User: This target face is crowded with acidic side chains, with greasy and aromatic patches set among them. What must a small helical binder do to suit both? The target is the antirestriction protein ArdA from Bacteroidota, perhaps only one domain of it.

Target sequence: MKGLTLEIKPLEGFGELEFGSTPDEAIRYLGEPTEEEFIEEDDDFDESMIQYFDDHGISIFYEEVDGLFLSNVETENPETILFGAKVFELTIDEVINLMKENGYSDYEIEEIDLEDNEEEKGQWLIFDDALIDFLFEEGKLSNINWGAPLDDDDYYDDDED
Starting binder, 63 residues: PSRKERGRYMLMLIELKRILRKYGDILTEEEIEEIIERSSKKYRVSYEEADEAMRFLLRRFGR

This is the structural model for those sequences.
């Protein structure tokens, strides 16, 4: 395997793969996805795409603008690095401190019931300035999702104005 | 839920976040309900799950 770097770069991308990349560029970086899923448009909605990289515990999300552009990454890979740390080994307080040390002091925590089991509790740790959300399930970090900054240009959404 | 169900749900959340960042302070309750219904259909997520997701996101936007 090439020297694949599993590093979250808030607002920029994942390792050497940048937001705005195409699906082919992600394939060159991560290899063939386990599966791709298109969310087909109906009369009111644009197309979207997901690449699943099960061997890496990574999912990559694309939005259709003028072509498919990488907009979000999700990782469940325990070897994931954030600001030099193996972030999945950290407690919620340690993640908060890590983010603060790197310039992201503002956060919110939202308590949730886990979708499949109302007896299990989760917490979203949210850093809106970094566009990154950390999901803690039963007190343990299980999932990280981060996304591209939005331009304030004429981005078509699914609603008509 | 299957991996694909989680993926579609996450993609729905991404879209809802973009809508709320752009229009969240001017959307009426009727428009919010319409968005929930359309998102539920687009991503094949139950209406109940889409409604819960939108309400979760609305709390983040102070509504």

Expert: It has to offer positive charge to the acids and nonpolar surface to the patches, each in the right place. In the starting model, helix 1 of the binder does much of this. Its Arg3 pairs with the target's Glu35 and Asp54, Arg8 with Glu37, and Arg18 with Glu63, while Leu11 and Ile14 pack on Phe61. On helix 3, Phe56 packs on Trp124, and Arg60 pairs with Asp128 and Asp133. Every structure and binding effect discussed here is a computer prediction; none has been measured in a laboratory.

User: Start with helix 1: lysine 4 to arginine, methionine 10 to phenylalanine and lysine 22 to asparagine, all together. What happens?

Expert: This triple variant is predicted to leave binding about the same, so the start remains the current lead. Lys4 pairs with the target's Glu35; Arg4 keeps that salt bridge, adds one to Asp54 and packs on Tyr52. Phe10 rests on Phe61 and Asn145, just as Met10 does, and Asn22 finds no steady partner. The extra contacts at position 4 bring no visible gain in this combination, and the contacts don't show why.

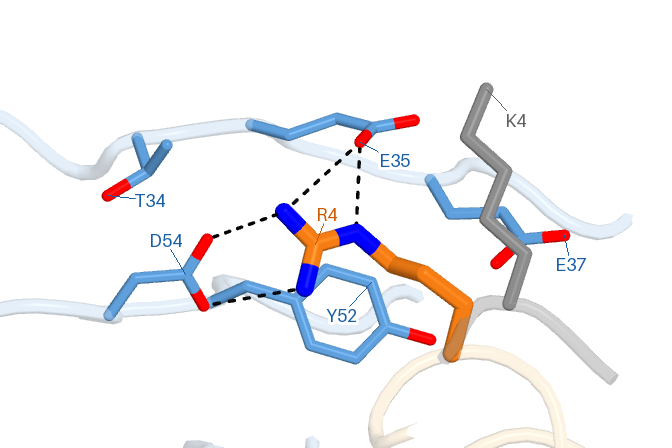
Lysine 4 to arginine, with the old side chain gray, the new one orange and target residues including Glu35, Tyr52 and Asp54 blue. Dashes in these pictures mark polar contacts in a single prediction; some don't hold up in repeat predictions, and the text doesn't count them.

User: Now arginine 3 to leucine, arginine 18 to isoleucine and tyrosine 23 to threonine, again on helix 1?

Expert: That variant is predicted to diminish binding greatly, and the current lead stays. Before the change, Arg3 pairs with Glu35 and Asp54, Arg18 pairs with Glu63 and packs on Leu150, and Tyr23 has no steady contact. The new model doesn't place the binder reliably, so its contacts can't be read. Losing two positive charges opposite acids probably hurts, but the mutations can't be judged separately.

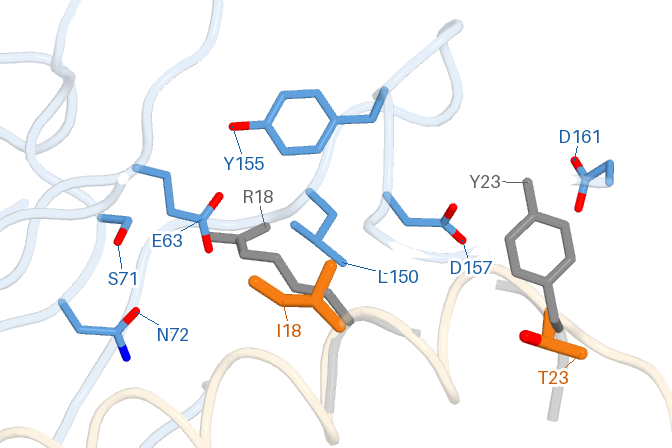
Arginine 18 to isoleucine and tyrosine 23 to threonine, laid onto the earlier design's pose near the target's Glu63, Leu150 and Tyr155.

User: What if lysine 4 to arginine returns, this time with glutamate 15 to methionine?

Expert: The pair outperforms the start in silico and becomes the current lead, so Arg4 and Met15 are carried forward. Arg4 again reaches Glu35, Asp54 and Tyr52. Glu15 has only a marginal contact with Phe45, whereas Met15 packs on Phe45 and Glu63. Swapping an acid for a nonpolar side chain plausibly suits this acidic, partly greasy surface, though neither mutation is tested alone.

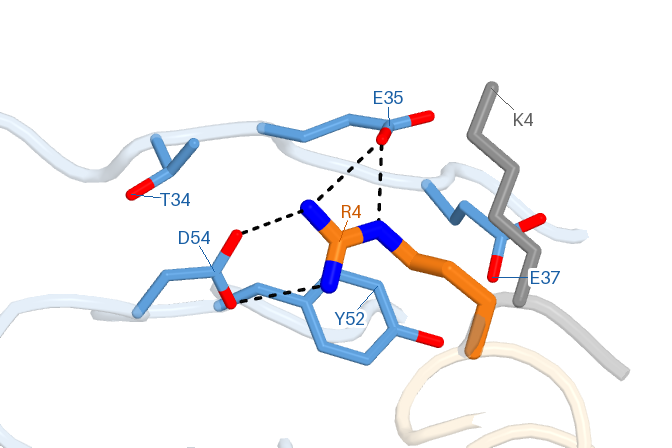
Lysine 4 to arginine beside the target's Glu35, Tyr52 and Asp54.

User: Do the arginines at 3 and 4 matter as arginines? Try both as lysine.

Expert: With arginine 3 to lysine and arginine 4 to lysine together, the variant underperforms the current lead in silico and is set aside. Lys3 keeps its salt bridge with Glu76 but loses the one with Asp54. Lys4 still packs on Glu35 and Tyr52, yet its salt bridges with Glu35 and Asp54 are gone. Fewer charge pairs may explain the drop; which position matters more is unresolved.

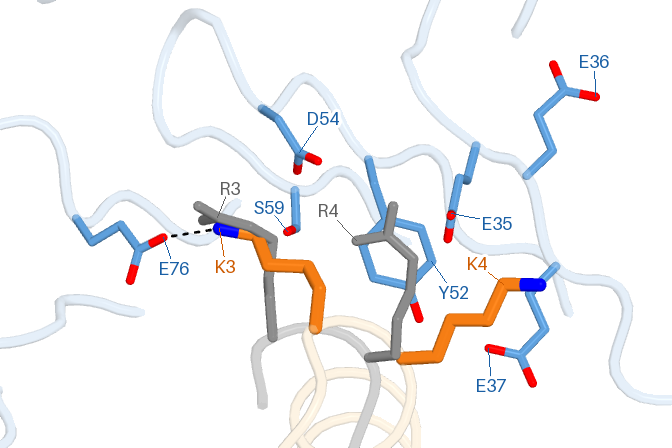
Arginines 3 and 4 to lysine, near the target's Glu35, Tyr52, Asp54 and Glu76.

User: Further along helix 1, how does methionine 10 to arginine do?

Expert: This single mutation is predicted to boost binding, and Arg10 joins the current lead. Met10 packs on Phe61, Trp124 and Asn145. Arg10 gives up Trp124 but keeps the other two and forms salt bridges with Glu74 and Asp133. The likely reason is that a long, charged side chain can serve the acids while still lying against Phe61.

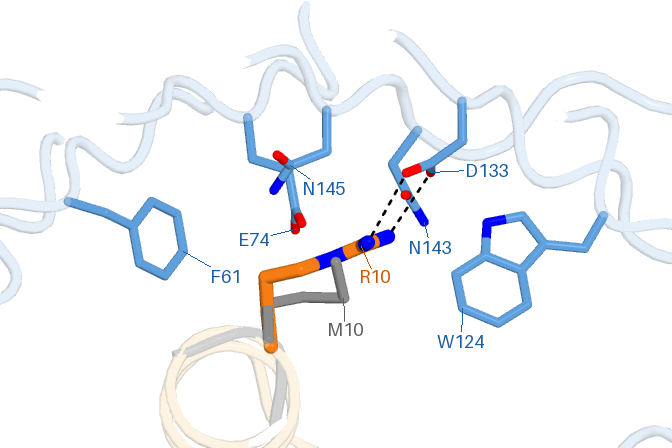
Methionine 10 to arginine, among the target's Phe61, Glu74, Trp124, Asp133 and Asn145.

User: And arginine 3 to proline, near the start of the same helix?

Expert: It is predicted to diminish binding, so Arg3 stays. In the current lead, Arg3 packs on Tyr52 and pairs with Asp54 and Glu76; Pro3 keeps only slight contact with Tyr52 and Glu76. Proline carries no side-chain charge, which probably accounts for at least part of the loss.

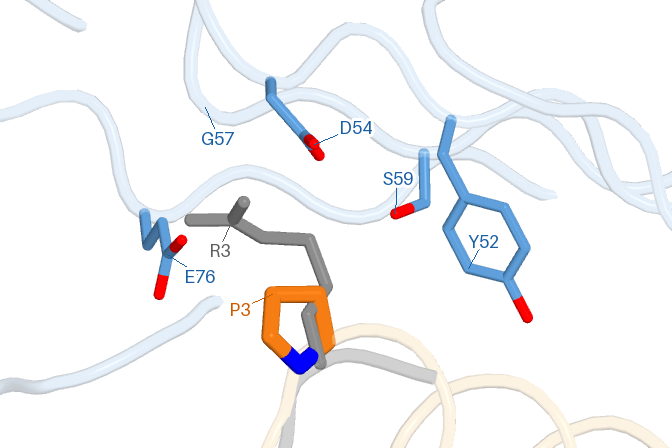
Arginine 3 to proline, near the target's Tyr52, Asp54 and Glu76.

User: One turn on, what about arginine 6 to methionine?

Expert: The methionine variant underperforms in silico, and the current lead is unchanged. Arg6 holds salt bridges with Glu74 and Glu76. Met6 only grazes Glu74, Leu135 and Asn143, without settling firmly on any of them. The lost charge pairing is the simplest explanation: methionine has nothing comparable to offer two acids.

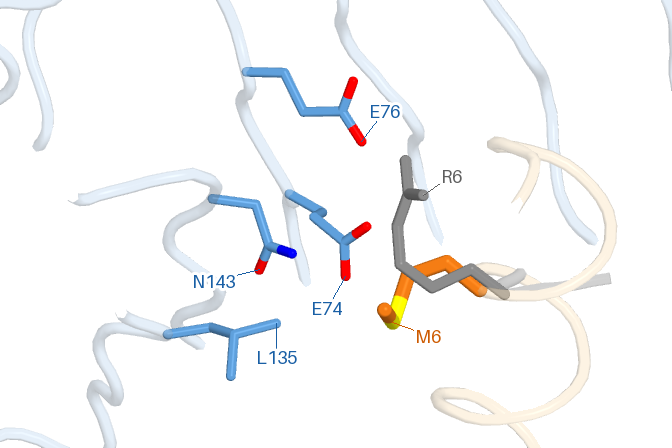
Arginine 6 to methionine, beside the target's Glu74, Glu76, Leu135 and Asn143.

User: Suppose three arginines change at once: arginine 3 to leucine, arginine 6 to tryptophan, and arginine 60 to lysine on helix 3?

Expert: Predicted binding falls sharply, and none of the three is kept. Leu3 still packs on Tyr52 and Glu76 but has no salt bridge. Trp6 trades its pairing with Glu74 and Glu76 for packing on Leu135. Lys60 keeps its bridges to Glu108 and Asp128 while losing its packing on Ile126. The missing charge at 3 and 6 seems the likelier cause, though the trial can't separate the three.

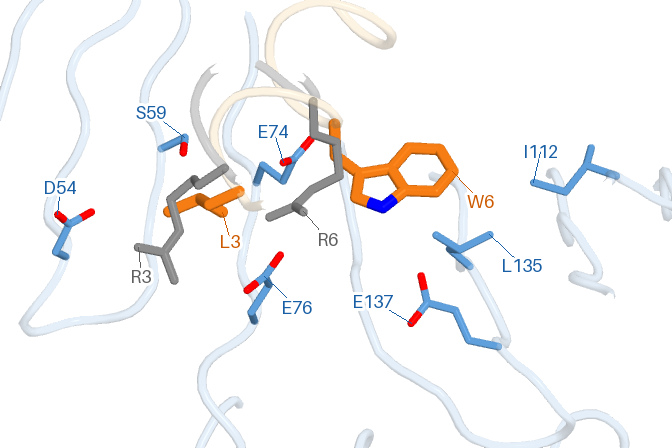
Arginine 3 to leucine and arginine 6 to tryptophan, near the target's Asp54, Glu74, Glu76 and Leu135.

User: Could an aromatic ring serve at position 10? Take arginine 10 to tyrosine, with lysine 22 to glutamate.

Expert: That double variant is predicted to diminish binding, leaving Arg10 in the current lead. Tyr10 packs on Phe61, Glu74, Trp124 and Asn145 and hydrogen-bonds to Asn143, but the salt bridges with Glu74 and Asp133 vanish. More packing apparently doesn't make up for the lost charge. Position 22 has no steady contact either way, though a share of the loss from Glu22 can't be excluded.

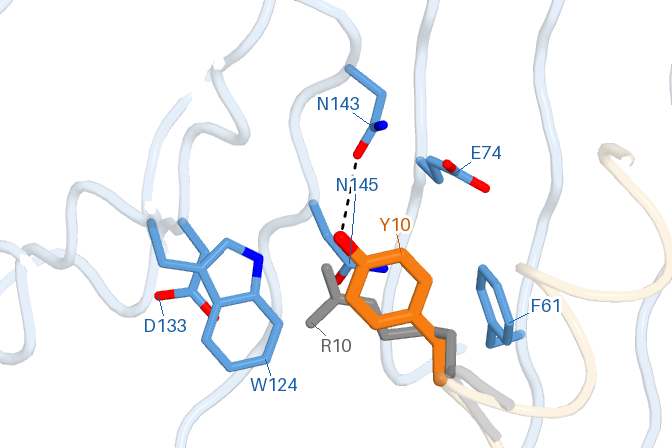
Arginine 10 to tyrosine, among the target's Phe61, Glu74, Trp124, Asp133 and Asn143.

User: Then keep the charge: arginine 10 to lysine, plus serine 39 to proline on helix 2 and phenylalanine 56 to isoleucine on helix 3?

Expert: This combination far underperforms the current lead in silico and goes no further. Lys10 holds Glu74 and Phe61 but loses Asp133 and Asn145. Pro39 packs on Phe45 as Ser39 does. Ile56 keeps Glu110 but drops Trp124 and Ile126. One plausible cause is proline within a helix, which it tends to disrupt; the other two changes may contribute as well.

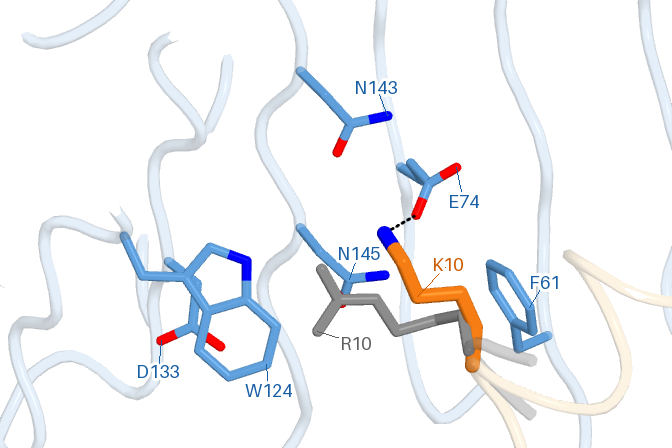
Arginine 10 to lysine, among the target's Phe61, Glu74, Asp133 and Asn145.

User: What does arginine 60 to serine do on its own?

Expert: Alone, it is predicted to diminish binding, so Arg60 remains. Arg60 pairs with Glu108 and Asp128 and packs on Ile126. Ser60 manages just a hydrogen bond to Glu108. Serine is short and uncharged, which fits the loss of the other contacts.

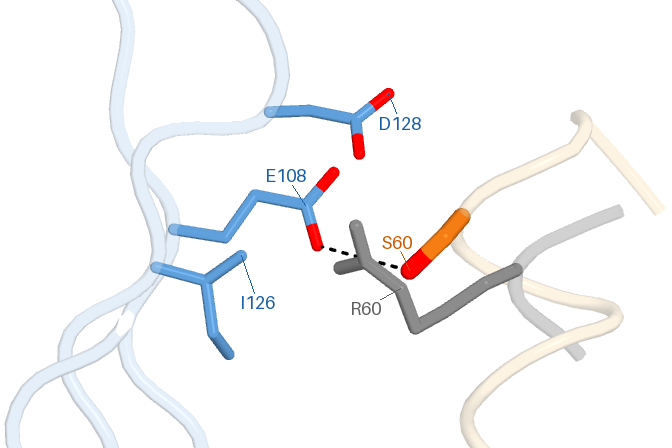
Arginine 60 to serine, near the target's Glu108, Ile126 and Asp128.

User: Now the greasy positions: leucine 11 to lysine, isoleucine 19 to valine and phenylalanine 56 to leucine?

Expert: Binding is predicted to drop by a wide margin, and the current lead holds. Leu11 packs on Ser48, Ile50 and Phe61; Lys11 keeps only Phe61, while adding a salt bridge with Glu63 and a hydrogen bond to the backbone of Tyr62. Val19 still packs on Phe45. Leu56 keeps Glu110 but loses Trp124 and Ile126. Reduced nonpolar packing is a reasonable suspect, with the blame unassigned.

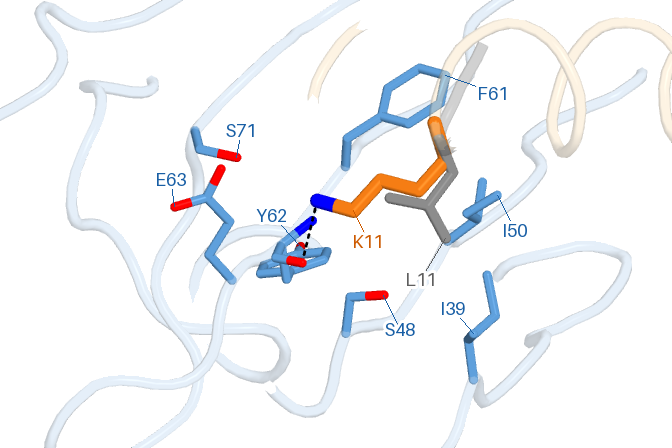
Leucine 11 to lysine, near the target's Ser48, Ile50, Phe61 and Glu63.

User: Consider arginine 21 to leucine at the end of helix 1, with glutamate 34 to arginine and arginine 38 to lysine on helix 2.

Expert: Together they outperform the current lead in silico and replace it, so Leu21, Arg34 and Lys38 are all carried forward. Arg21 and Glu34 have no steady contacts, but Leu21 packs on Leu150 and Arg34 pairs with Asp44. Lys38 keeps its bridge to Asp44, adds one to Asp42 and also packs on Phe45. Better charge matching on helix 2 may help; no single mutation can claim the gain.

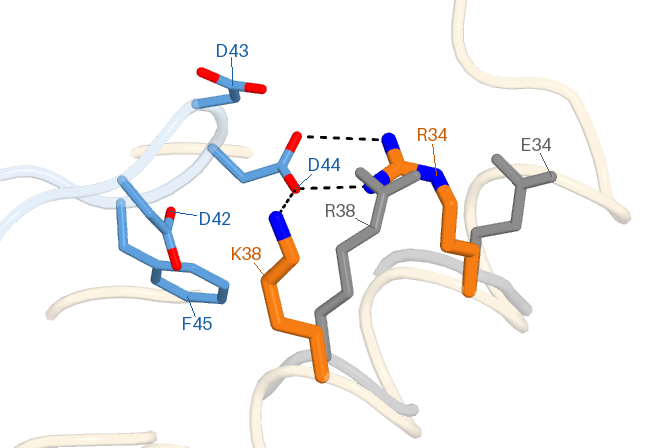
Arginine 38 to lysine and glutamate 34 to arginine, near the target's Asp42, Asp44 and Phe45.

User: Does the hydroxyl at position 43 matter? Try tyrosine 43 to phenylalanine.

Expert: The prediction barely moves, and Tyr43 stays in the current lead. Both side chains pack on the target's Ile39 and Phe45. The ring appears to do the work here, since removing the hydroxyl changes neither contact.

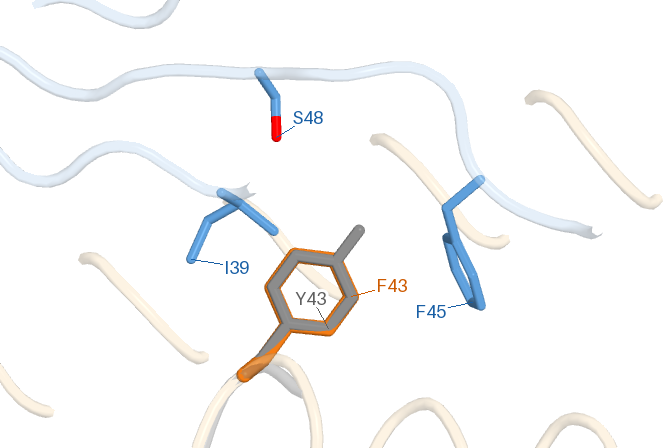
Tyrosine 43 to phenylalanine, beside the target's Ile39 and Phe45.

User: And isoleucine 19 to tyrosine, aspartate 25 to tyrosine and lysine 38 to asparagine?

Expert: This variant performs about level with the current lead in silico, so nothing is adopted. Tyr19 packs on Asp44 and Phe45, as Ile19 does, and position 25 has no steady contact before or after. Asn38 replaces two salt bridges with hydrogen bonds to the same acids, Asp42 and Asp44. Those polar contacts may be enough, although opposing effects among the three could cancel.

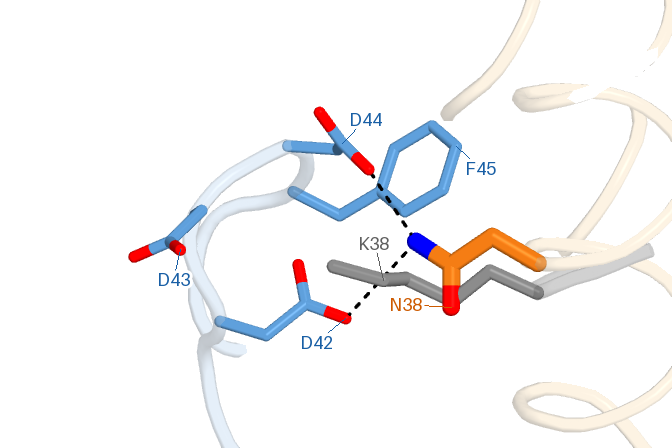
Lysine 38 to asparagine, near the target's Asp42, Asp44 and Phe45.

User: What about isoleucine 19 to histidine by itself?

Expert: No real change is predicted, and Ile19 is retained. His19 still packs on Asp44 and Phe45 and adds a hydrogen bond to the backbone of Asp44. That extra bond brings no visible benefit, and the contacts don't say why.

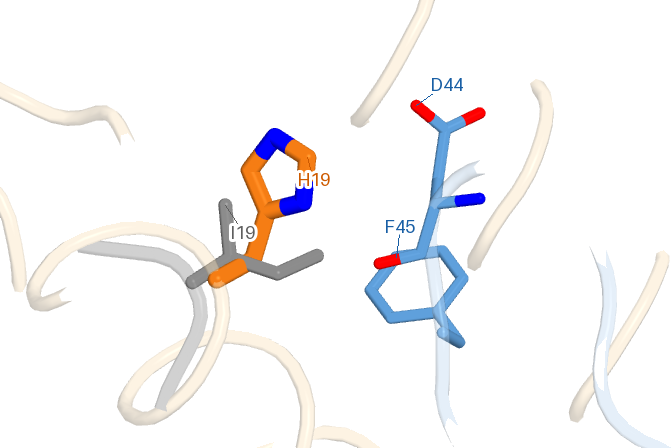
Isoleucine 19 to histidine, beside the target's Asp44 and Phe45.

User: Return to arginine 3 to lysine, now with Arg4 left in place?

Expert: Predicted binding is about the same, and the current lead keeps Arg3. Lys3 loses the packing on Tyr52 but retains the salt bridges with Asp54 and Glu76. Keeping both charge pairs probably explains why this swap is tolerated.

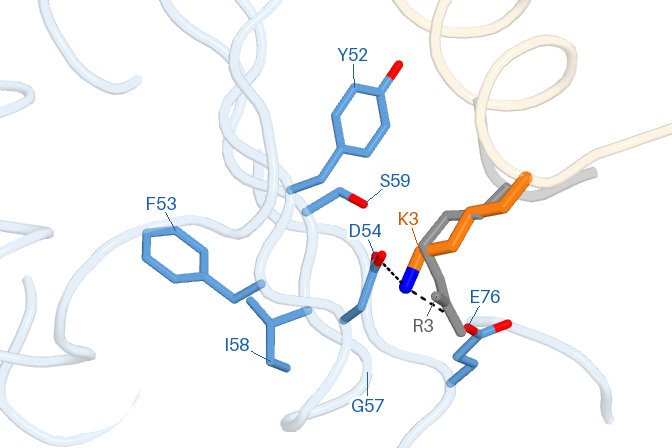
Arginine 3 to lysine, near the target's Tyr52, Asp54 and Glu76.

User: Which design is the overall best, and how does it compare with the start?

Expert: It is the current lead, carrying Arg4, Arg10, Met15, Leu21, Arg34 and Lys38. It is predicted to bind far better than the start.

Overall best design: PSRRERGRYRLMLIMLKRILLKYGDILTEEEIERIIEKSSKKYRVSYEEADEAMRFLLRRFGR

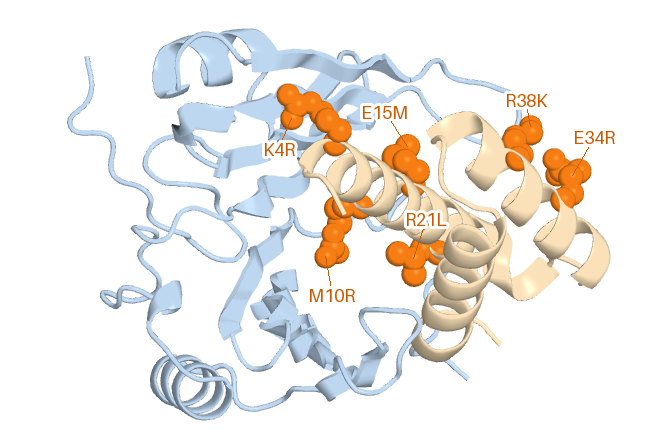
The whole complex, with the target pale blue, the binder pale orange and the side chains that differ from the start as orange spheres.

User: So what does this target want from a binder?

Expert: The predictions favor positive charge along helix 1. Position 3 needs arginine or lysine, and proline is worse. Arginine is favored at 6 over methionine and at 10 over methionine; tyrosine and lysine at 10 appear only in weaker combinations. On helix 3, arginine at 60 is favored over serine. Arginine at 4 belongs to the best design, but its own share is untested.

Between the charges, the model favors nonpolar side chains: leucine at 11 and phenylalanine at 56, though their replacements were only tried in groups. Methionine 15, leucine 21, arginine 34 and lysine 38 arrive in successful combinations, so their separate worth is open. Position 43 accepts tyrosine or phenylalanine, and 19 accepts isoleucine or histidine.

What to avoid, on these predictions, is giving up a salt bridge to the target's acids for greasy or aromatic contact, as at 6 and probably at 10. Proline inside a helix and a charge in place of leucine 11 also look risky, with the doubt that grouped mutations leave.